The target is a tegument antigen from Echinostomatoidea.

Target sequence: MEPFVEVFFAIDKDHSENITFEELQDYVTENQLDHNMIGRWKSLFDPDNTGTITLDKFCEVLGLKPAEARQMRVEIQKQQHAAGLGPDVIVLAEDMPFENEKDIVEKTKELKAKYKDNYDVIVKELRDYLELRWEKSWNVVITNDSFWMQISHAMGNSFHFRLDDLAFLIWLTPDFA

Starting minibinder: SPSLRRSPDGRRWLVSQAGLREVIYLFLRLFGADSPEHIEEIAALFEDLPEPDVDEVKEAVIRVARQ

Predicted structure:
């Protein structure tokens, strides 16, 4: 019943697990839905008039398990982040804030357009950019073939993606204790 | 659910004909028209597809609910 969990989290934009009446009304207006839906949802999911629709109550009414819905939220968030990077990007592995991933993708596209197939320059310029923008010591690998990889990285500073036919493998060297 | 699966590219949900009416029913409960005849009306739109796209089913339900 994963598609219905996606509806809940499309309305609960701050992912508080509580849909306020204001969030529900905004969703109805944005999607040009019938405003009678608001009263219907309150009757179905907030019969005790607590003022919010909880994930637990939503799942109870629809016959879903809340633990499974929370697992699906993690997957939905991953898919939304990947979709926000554009249709030409495939995320291979990540542990990085979305804003940083978007910044890196935009810079990578700029360098690829400027230097084409001069991968020695692209990899150097990308590493120099990362180290100017953030801390040192970043690592960058570009490959157009199969690879197997096992690395350690500083928490929140790993991003591996494919742009068209090239894989870009990017991570910050972890601090030693 | 055995009636629902991801598309090969992982970007869409697909529903088998066996699960289609339950999906339509649940979307009708969410988006606003609880009539049994709407279930069959909407199911008929997808009768020739072995695995309808769940987003297209949702949009069909929303169009009916706007009436």
């Amino acid at each position: 019943m994963e598609p219905f969990v996606e509806v809940f989290f499309a309305i609960d934009k701050d992912h508080s697990e509580n849909i306020t009446f204001e969030e529900l009304q905004d969703y109805v207006t944005e999607n040009q839905l019938d405003h009678n839906m608001i009263g219907r949802w309150k009757s179905l999911f907030d019969p005790d008039n607590t003022g919010t629709i909880t994930l637990d109550k939503f799942c109870e009414v629809l016959g879903l398990k809340p633990a499974e819905a929370r697992q699906m939220r993690v997957e939905i968030q991953k898919q939304q982040h990947a979709a926000g990077l554009g249709p030409d990007v495939i995320v291979l592995a990540e542990d990085m804030p979305f804003e940083n991933e978007k910044d890196i993708v935009e810079k990578t596209k700029e360098l690829k357009a400027k230097y084409k197939d001069n991968y020695d320059v692209i990899v150097k310029e990308l590493r120099d950019y990362l180290e100017l923008r953030w801390e040192k010591s970043w690592n960058v690998v570009i490959t157009n073939d199969s690879f197997w990889m096992q690395i350690s990285h500083a928490m929140g500073n790993s991003f591996h993606f494919r742009l068209d036919d090239l894989a870009f493998l990017i991570w910050l060297t972890p601090d030693f204790a | 659910s055995p009636s629902l699966r991801r598309s090969p590219d992982g970007r869409r949900w697909l529903v088998s004909q066996a699960g289609l009416r339950e999906v339509i029913y649940l979307f009708l409960r969410l988006f606003g028209a609880d009539s049994p005849e709407h279930i069959e009306e909407i199911a008929a739109l997808f009768e020739d597809l072995p695995e309808p796209d769940v987003d297209e089913v949702k949009e069909a339900v929303i169009r009916v609910a706007r009436q």

Nothing here was measured: every structure and every effect on binding is a computed prediction.

## Step 1: W13Y+L30Y

The mutations W13Y+L30Y ranked worse than the starting design. The binder's W13, on its second strand, had packed against target E2 and P3 and hydrogen-bonded to E6. Its L30, on the first helix, had nestled against target W41, F45 and F58, with a backbone hydrogen bond to W41. The variant could not be placed reliably on the target, and neither mutation could be blamed individually. The starting sequence remained the working design.

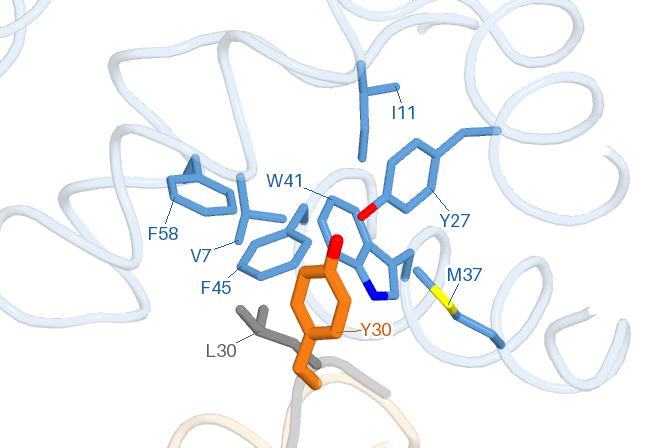
L30Y overlaid on the earlier pose near target W41, F45 and F58, with the old side chain gray, the new one orange and target residues blue. In every panel, a dashed line is a polar contact in that particular model; the text goes by what most predictions agree on, which may be fewer bonds.

## Step 2: F27V+G32E

With F27V+G32E, predicted affinity was lower. F27, on the binder's first helix, had packed against target F4, while the backbone of loop residue G32 had hydrogen-bonded to target R40. No dependable binding position emerged. Valine may have been too short to reach F4, or the loop may have needed glycine's flexibility.

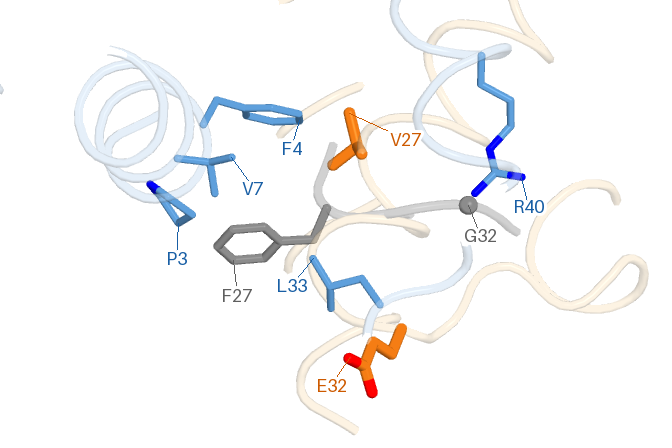
F27V+G32E with target P3, F4, V7, L33 and R40.

## Step 3: L30V

L30V gave a poorer predicted binder. The model could not settle on a complex, so new contacts could not be read. Valine is hydrophobic like leucine, but it is shorter and branches next to the backbone, so it probably filled the aromatic pocket of target W41, F45 and F58 less well.

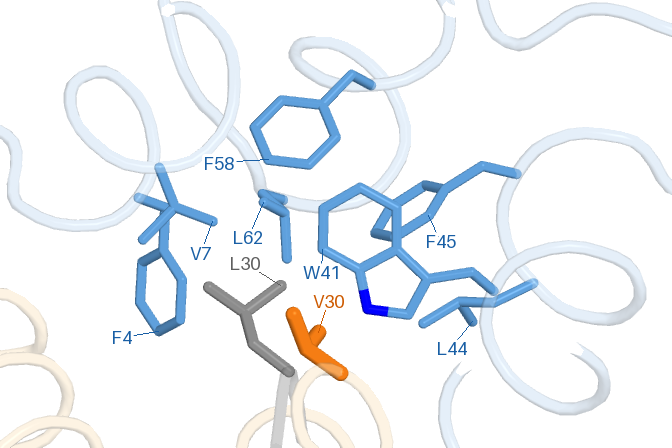
L30V with target F4, V7, W41, F45 and F58.

## Step 4: L30Y

On its own, L30Y ranked worse. The binder's placement was again uncertain, so this mutation was enough to do harm without W13Y. Tyrosine brings a large, rigid ring and a hydroxyl into a nonpolar site. Together with the valine result, this suggested a pocket selective for size and shape.

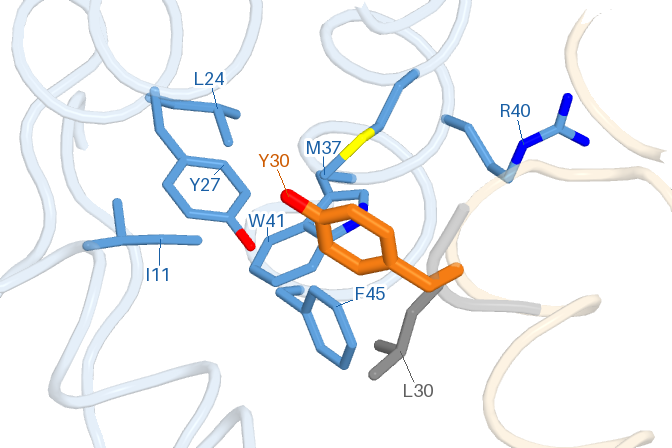
L30Y overlaid on the earlier pose near target M37, W41 and F45.

## Step 5: R29L+S35T

R29L+S35T produced a far better predicted binder and became the working design. R29, on the binder's first helix, had only grazed target R40, L44, V61 and L62. The new leucine packed against R40 and L44, and its backbone hydrogen-bonded to R40. Binder loop position 35 made no lasting contact as either serine or threonine.

The binder's F27 and L30 also gained packing against target V7. The gain came despite the loss of the bonds from binder R6 and W13 to target E6 and from G32 to target R40, and despite binder D55 approaching the similarly charged E6. Replacing a positive charge beside R40 with a hydrophobic group was the likelier cause, although R29L was not tested alone.

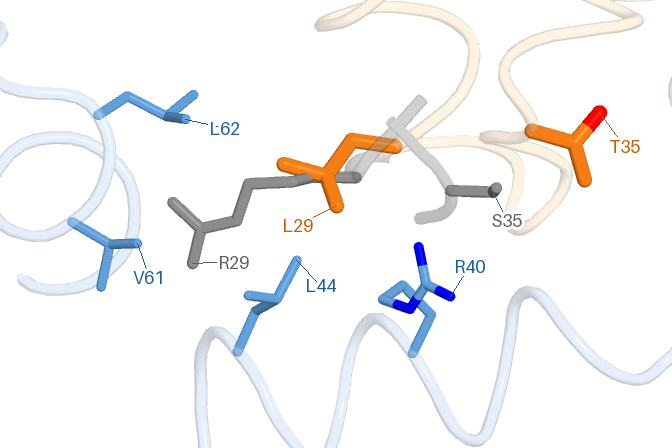
R29L+S35T with target R40, L44, V61 and L62.

## Step 6: V54F+I62L

Predicted affinity was about the same with V54F+I62L. Both positions lay on the binder's third helix. F54 kept valine's contact with target P3 and also reached F4, while L62 packed against target L33, which isoleucine had only brushed. Binder K58 gained a salt bridge to target E6, but other contacts went, including binder A65's backbone hydrogen bond to target D34. Gains and losses may have cancelled, and the pair was not kept.

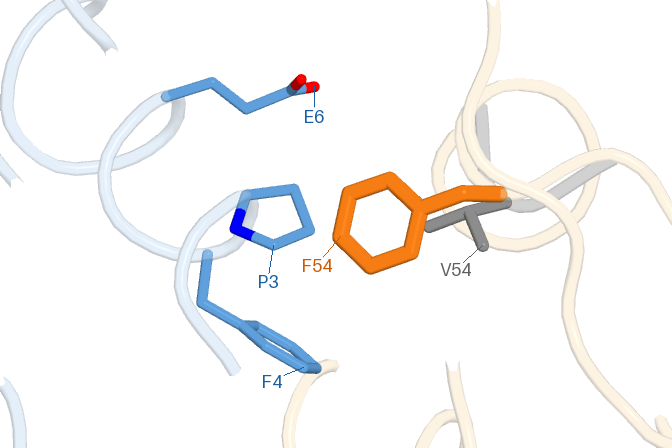
V54F with target P3, F4 and E6.

## Step 7: F31Y

F31Y ranked better and was carried forward. The ring at binder position 31, on the first helix, still packed against target V7, Y27, L33 and M37, and tyrosine added a hydrogen bond to Y27. Binder L29 lost its contact with target L44. The improvement probably came from giving the new hydroxyl a partner while preserving the ring's fit.

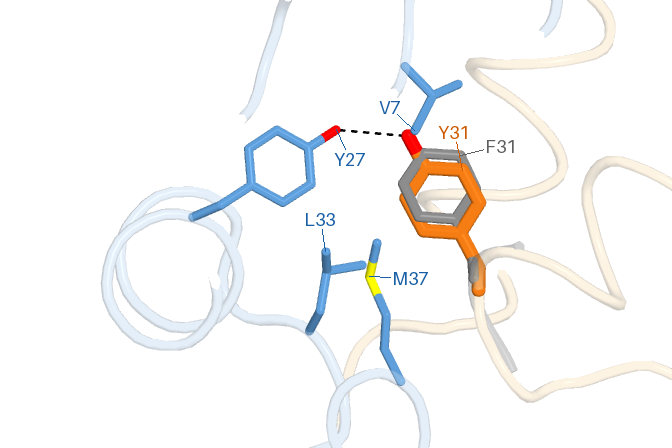
F31Y with target V7, Y27, L33 and M37.

## Step 8: L29D+Y31L

L29D+Y31L ranked far worse than the working design. No trustworthy complex was predicted. The mutations removed the leucine that had packed against target R40, along with the ring and hydroxyl that had engaged target Y27 and its hydrophobic neighbors. Either loss could have been responsible.

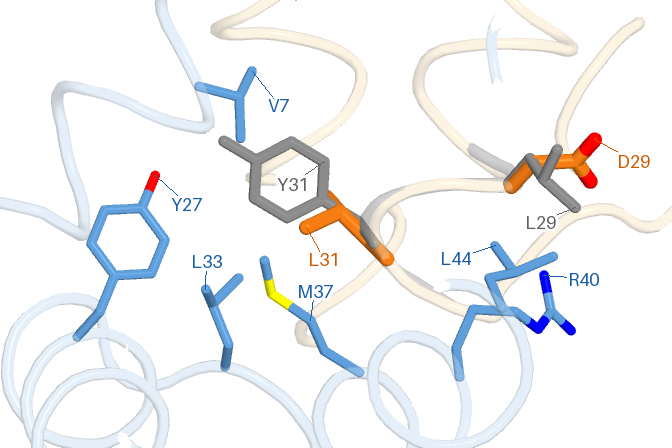
L29D+Y31L overlaid on the earlier pose near target Y27, M37, R40 and L44.

## Step 9: L45E

L45E left predicted affinity essentially unchanged. Position 45, on the binder's second helix, had no persistent contact with the target before or after, which probably explained why it tolerated a charge. The mutation was not adopted.

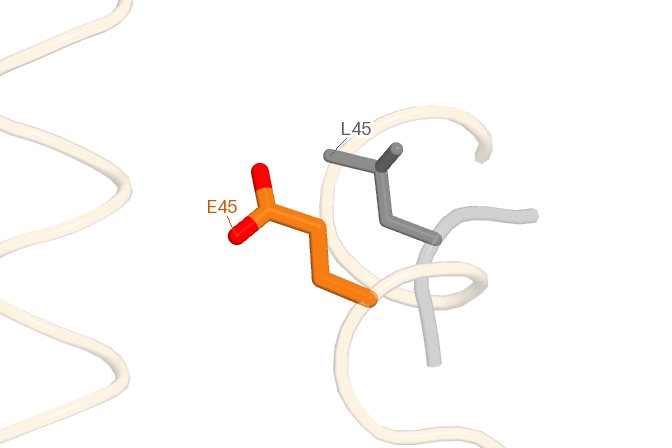
L45E, with no target residue close enough to be drawn.

## Step 10: L29D

With L29D alone, predicted affinity was far lower. Aspartate might have seemed a natural partner for target R40, yet the binder had no well-defined position on the target. Leucine had packed against R40, whose side chain has a nonpolar stem, and a short, charged residue probably could not replace that contact. Aspartate is also a poor helix former.

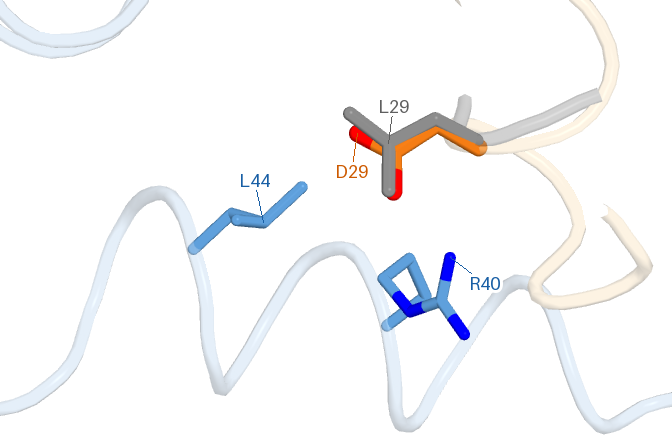
L29D overlaid on the earlier pose near target R40 and L44.

## Step 11: V54Q

The V54Q variant was a far poorer predicted binder. Glutamine still packed against target P3, as valine had, and binder F27 gained a contact there. However, binder W13, V23 and F27 lost their packing against target P3, F4 and V7, respectively. Since phenylalanine had been tolerated at position 54 alongside I62L, polarity seemed a likelier problem than size: the amide may have unsettled this hydrophobic cluster.

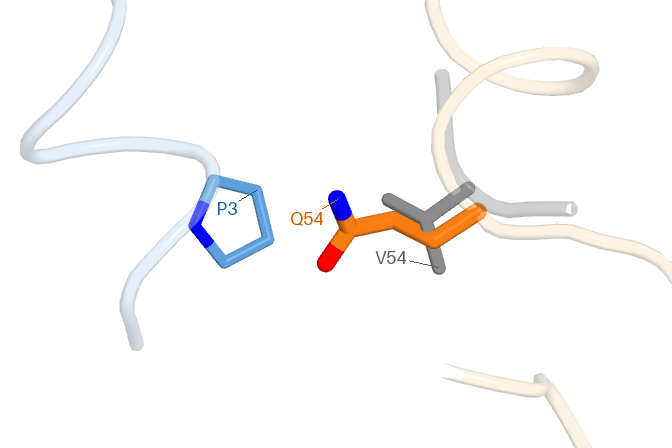
V54Q with target P3.

## Step 12: L30K+R66L

L30K+R66L made predicted affinity far lower. In the working design, L30 packed against target F4, V7, W41 and F45. R66, near the binder's C terminus, hydrogen-bonded to the backbone of target N31 and lay against Q32. The variant's binding mode was unresolved. Burying lysine's charge in the leucine pocket was a plausible cause, though the loss of arginine may have contributed.

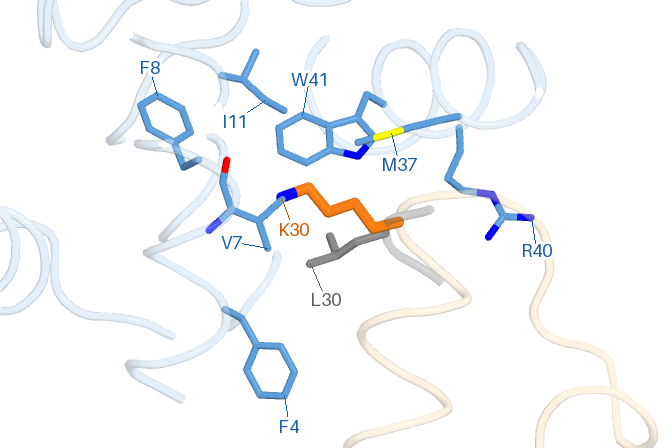
L30K overlaid on the earlier pose near target F4, V7, M37 and W41.

## Step 13: L30V

Tried again in the current working design, L30V ranked far worse. As before, the prediction offered no reliable complex. The mutations acquired since step 3 did not compensate, which supported the idea that leucine's reach toward target F4, V7, W41 and F45 was central to this interface.

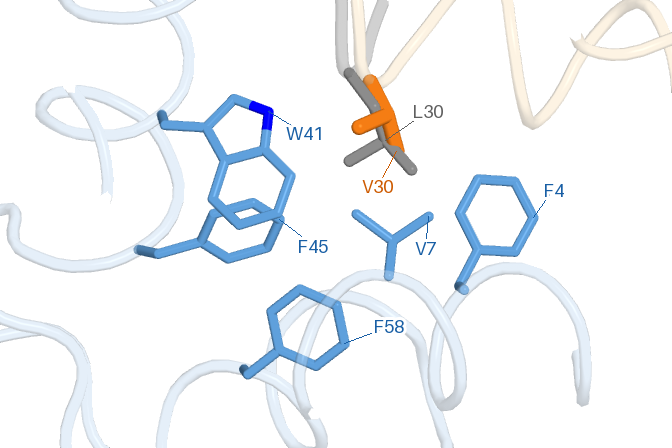
L30V with target F4, V7, W41, F45 and F58.

## Step 14: L26Y+L29K

L26Y+L29K yielded a far poorer predicted binder. These leucines on the binder's first helix had packed against the target, L26 on M1 and F4, and L29 on R40. The variant could not be positioned with any certainty. Tyrosine may have crowded F4, and lysine restored a positive charge near R40, but the two effects were not separated.

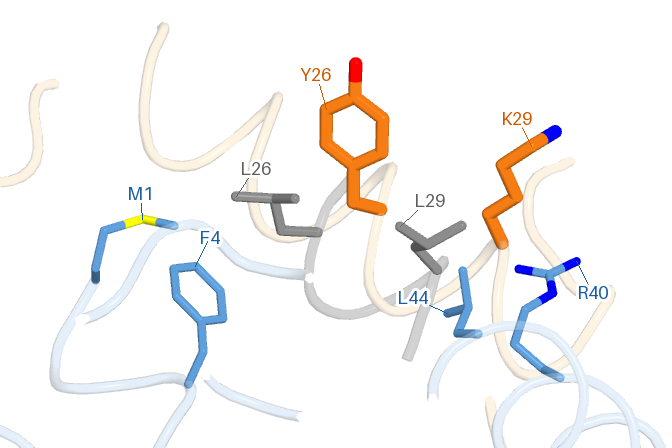
L26Y+L29K overlaid on the earlier pose near target M1, F4, R40 and L44.

## Step 15: R66G

R66G ranked worse. Arginine's hydrogen bond to the backbone of target N31 and its packing against Q32 gave way to glancing contacts with Q32 and L33. The binder's neighboring Q67 also lost its backbone hydrogen bond to target Q32 and its packing against target D34. Glycine, with no side chain and a freer backbone, probably loosened the binder's whole tail.

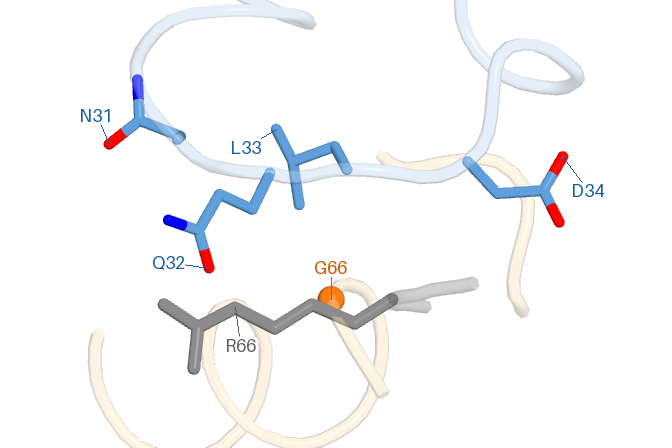
R66G with target N31, Q32, L33 and D34.

## Step 16: I62E

Predicted affinity was far lower with I62E. The binder's I62 had made only light contact with target Y27 and L33, so those contacts alone did not explain the size of the drop, and the variant gave no credible complex to inspect. Leucine had been tolerated here alongside V54F. Glutamate may have put a charge too near the hydrophobic interface or disturbed the binder's own core.

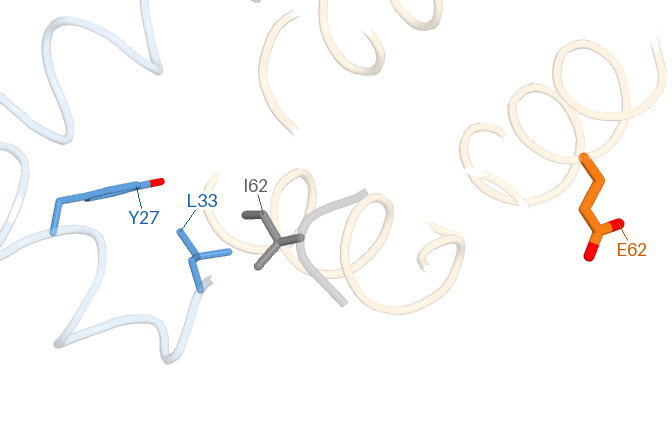
I62E overlaid on the earlier pose near target Y27 and L33.

## Step 17: L4M

L4M gave a better predicted binder and became the working design. Methionine, on the binder's first strand, packed against target P3 just as leucine had, so the direct contact did not explain the gain. Elsewhere, binder R6 formed a salt bridge with target E2, R11 hydrogen-bonded to the backbone of target V89, and F27 traded target V7 for P3. The flexible, unbranched side chain may have let the strands settle into a more favorable position.

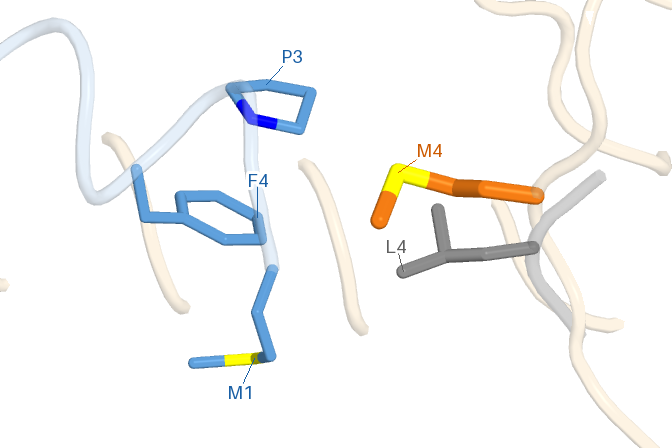
L4M with target M1, P3 and F4.

## The final design and what the target favors

The best design carried L4M+R29L+F31Y+S35T. It ranked far better than the start, and its interface was predicted with confidence.

Final sequence: SPSMRRSPDGRRWLVSQAGLREVIYLFLLLYGADTPEHIEEIAALFEDLPEPDVDEVKEAVIRVARQ

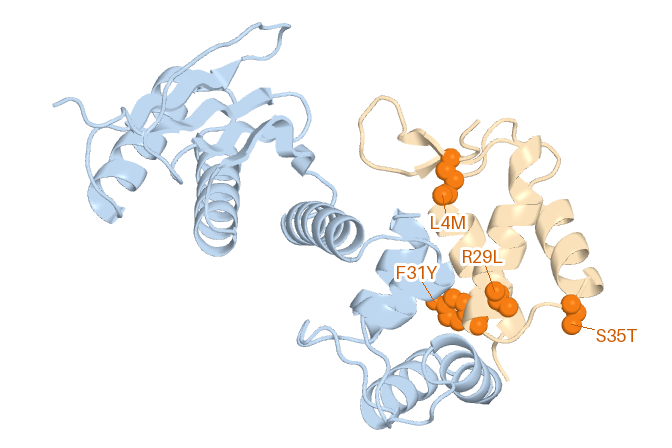
The whole final complex, with the target pale blue, the binder pale orange and the side chains that differ from the start as orange spheres.

The predictions favored a closely fitted hydrophobic face on the binder's first helix. Position 30 did best with leucine against target F4, V7, W41 and F45; valine and tyrosine both ranked worse. Position 31 favored tyrosine, packing against target V7, L33 and M37 and hydrogen-bonding to Y27. Position 29 favored leucine against target R40, even over a complementary charge.

Around target P3 and F4, the favored design placed nonpolar side chains at binder positions 4, 13, 23, 26, 27 and 54, with methionine preferred to leucine at position 4. Polar contacts lined the rim: binder R6, D34 and K58 formed salt bridges with target E2, R40 and E6, respectively, and binder R66, preferred to glycine, helped hold the tail against target N31 and Q32.

The predictions argued against resizing L30, making position 54 polar, putting an acidic residue at 29 or 62, and removing the side chain at 66. A new charge was tolerated at position 45, away from the interface.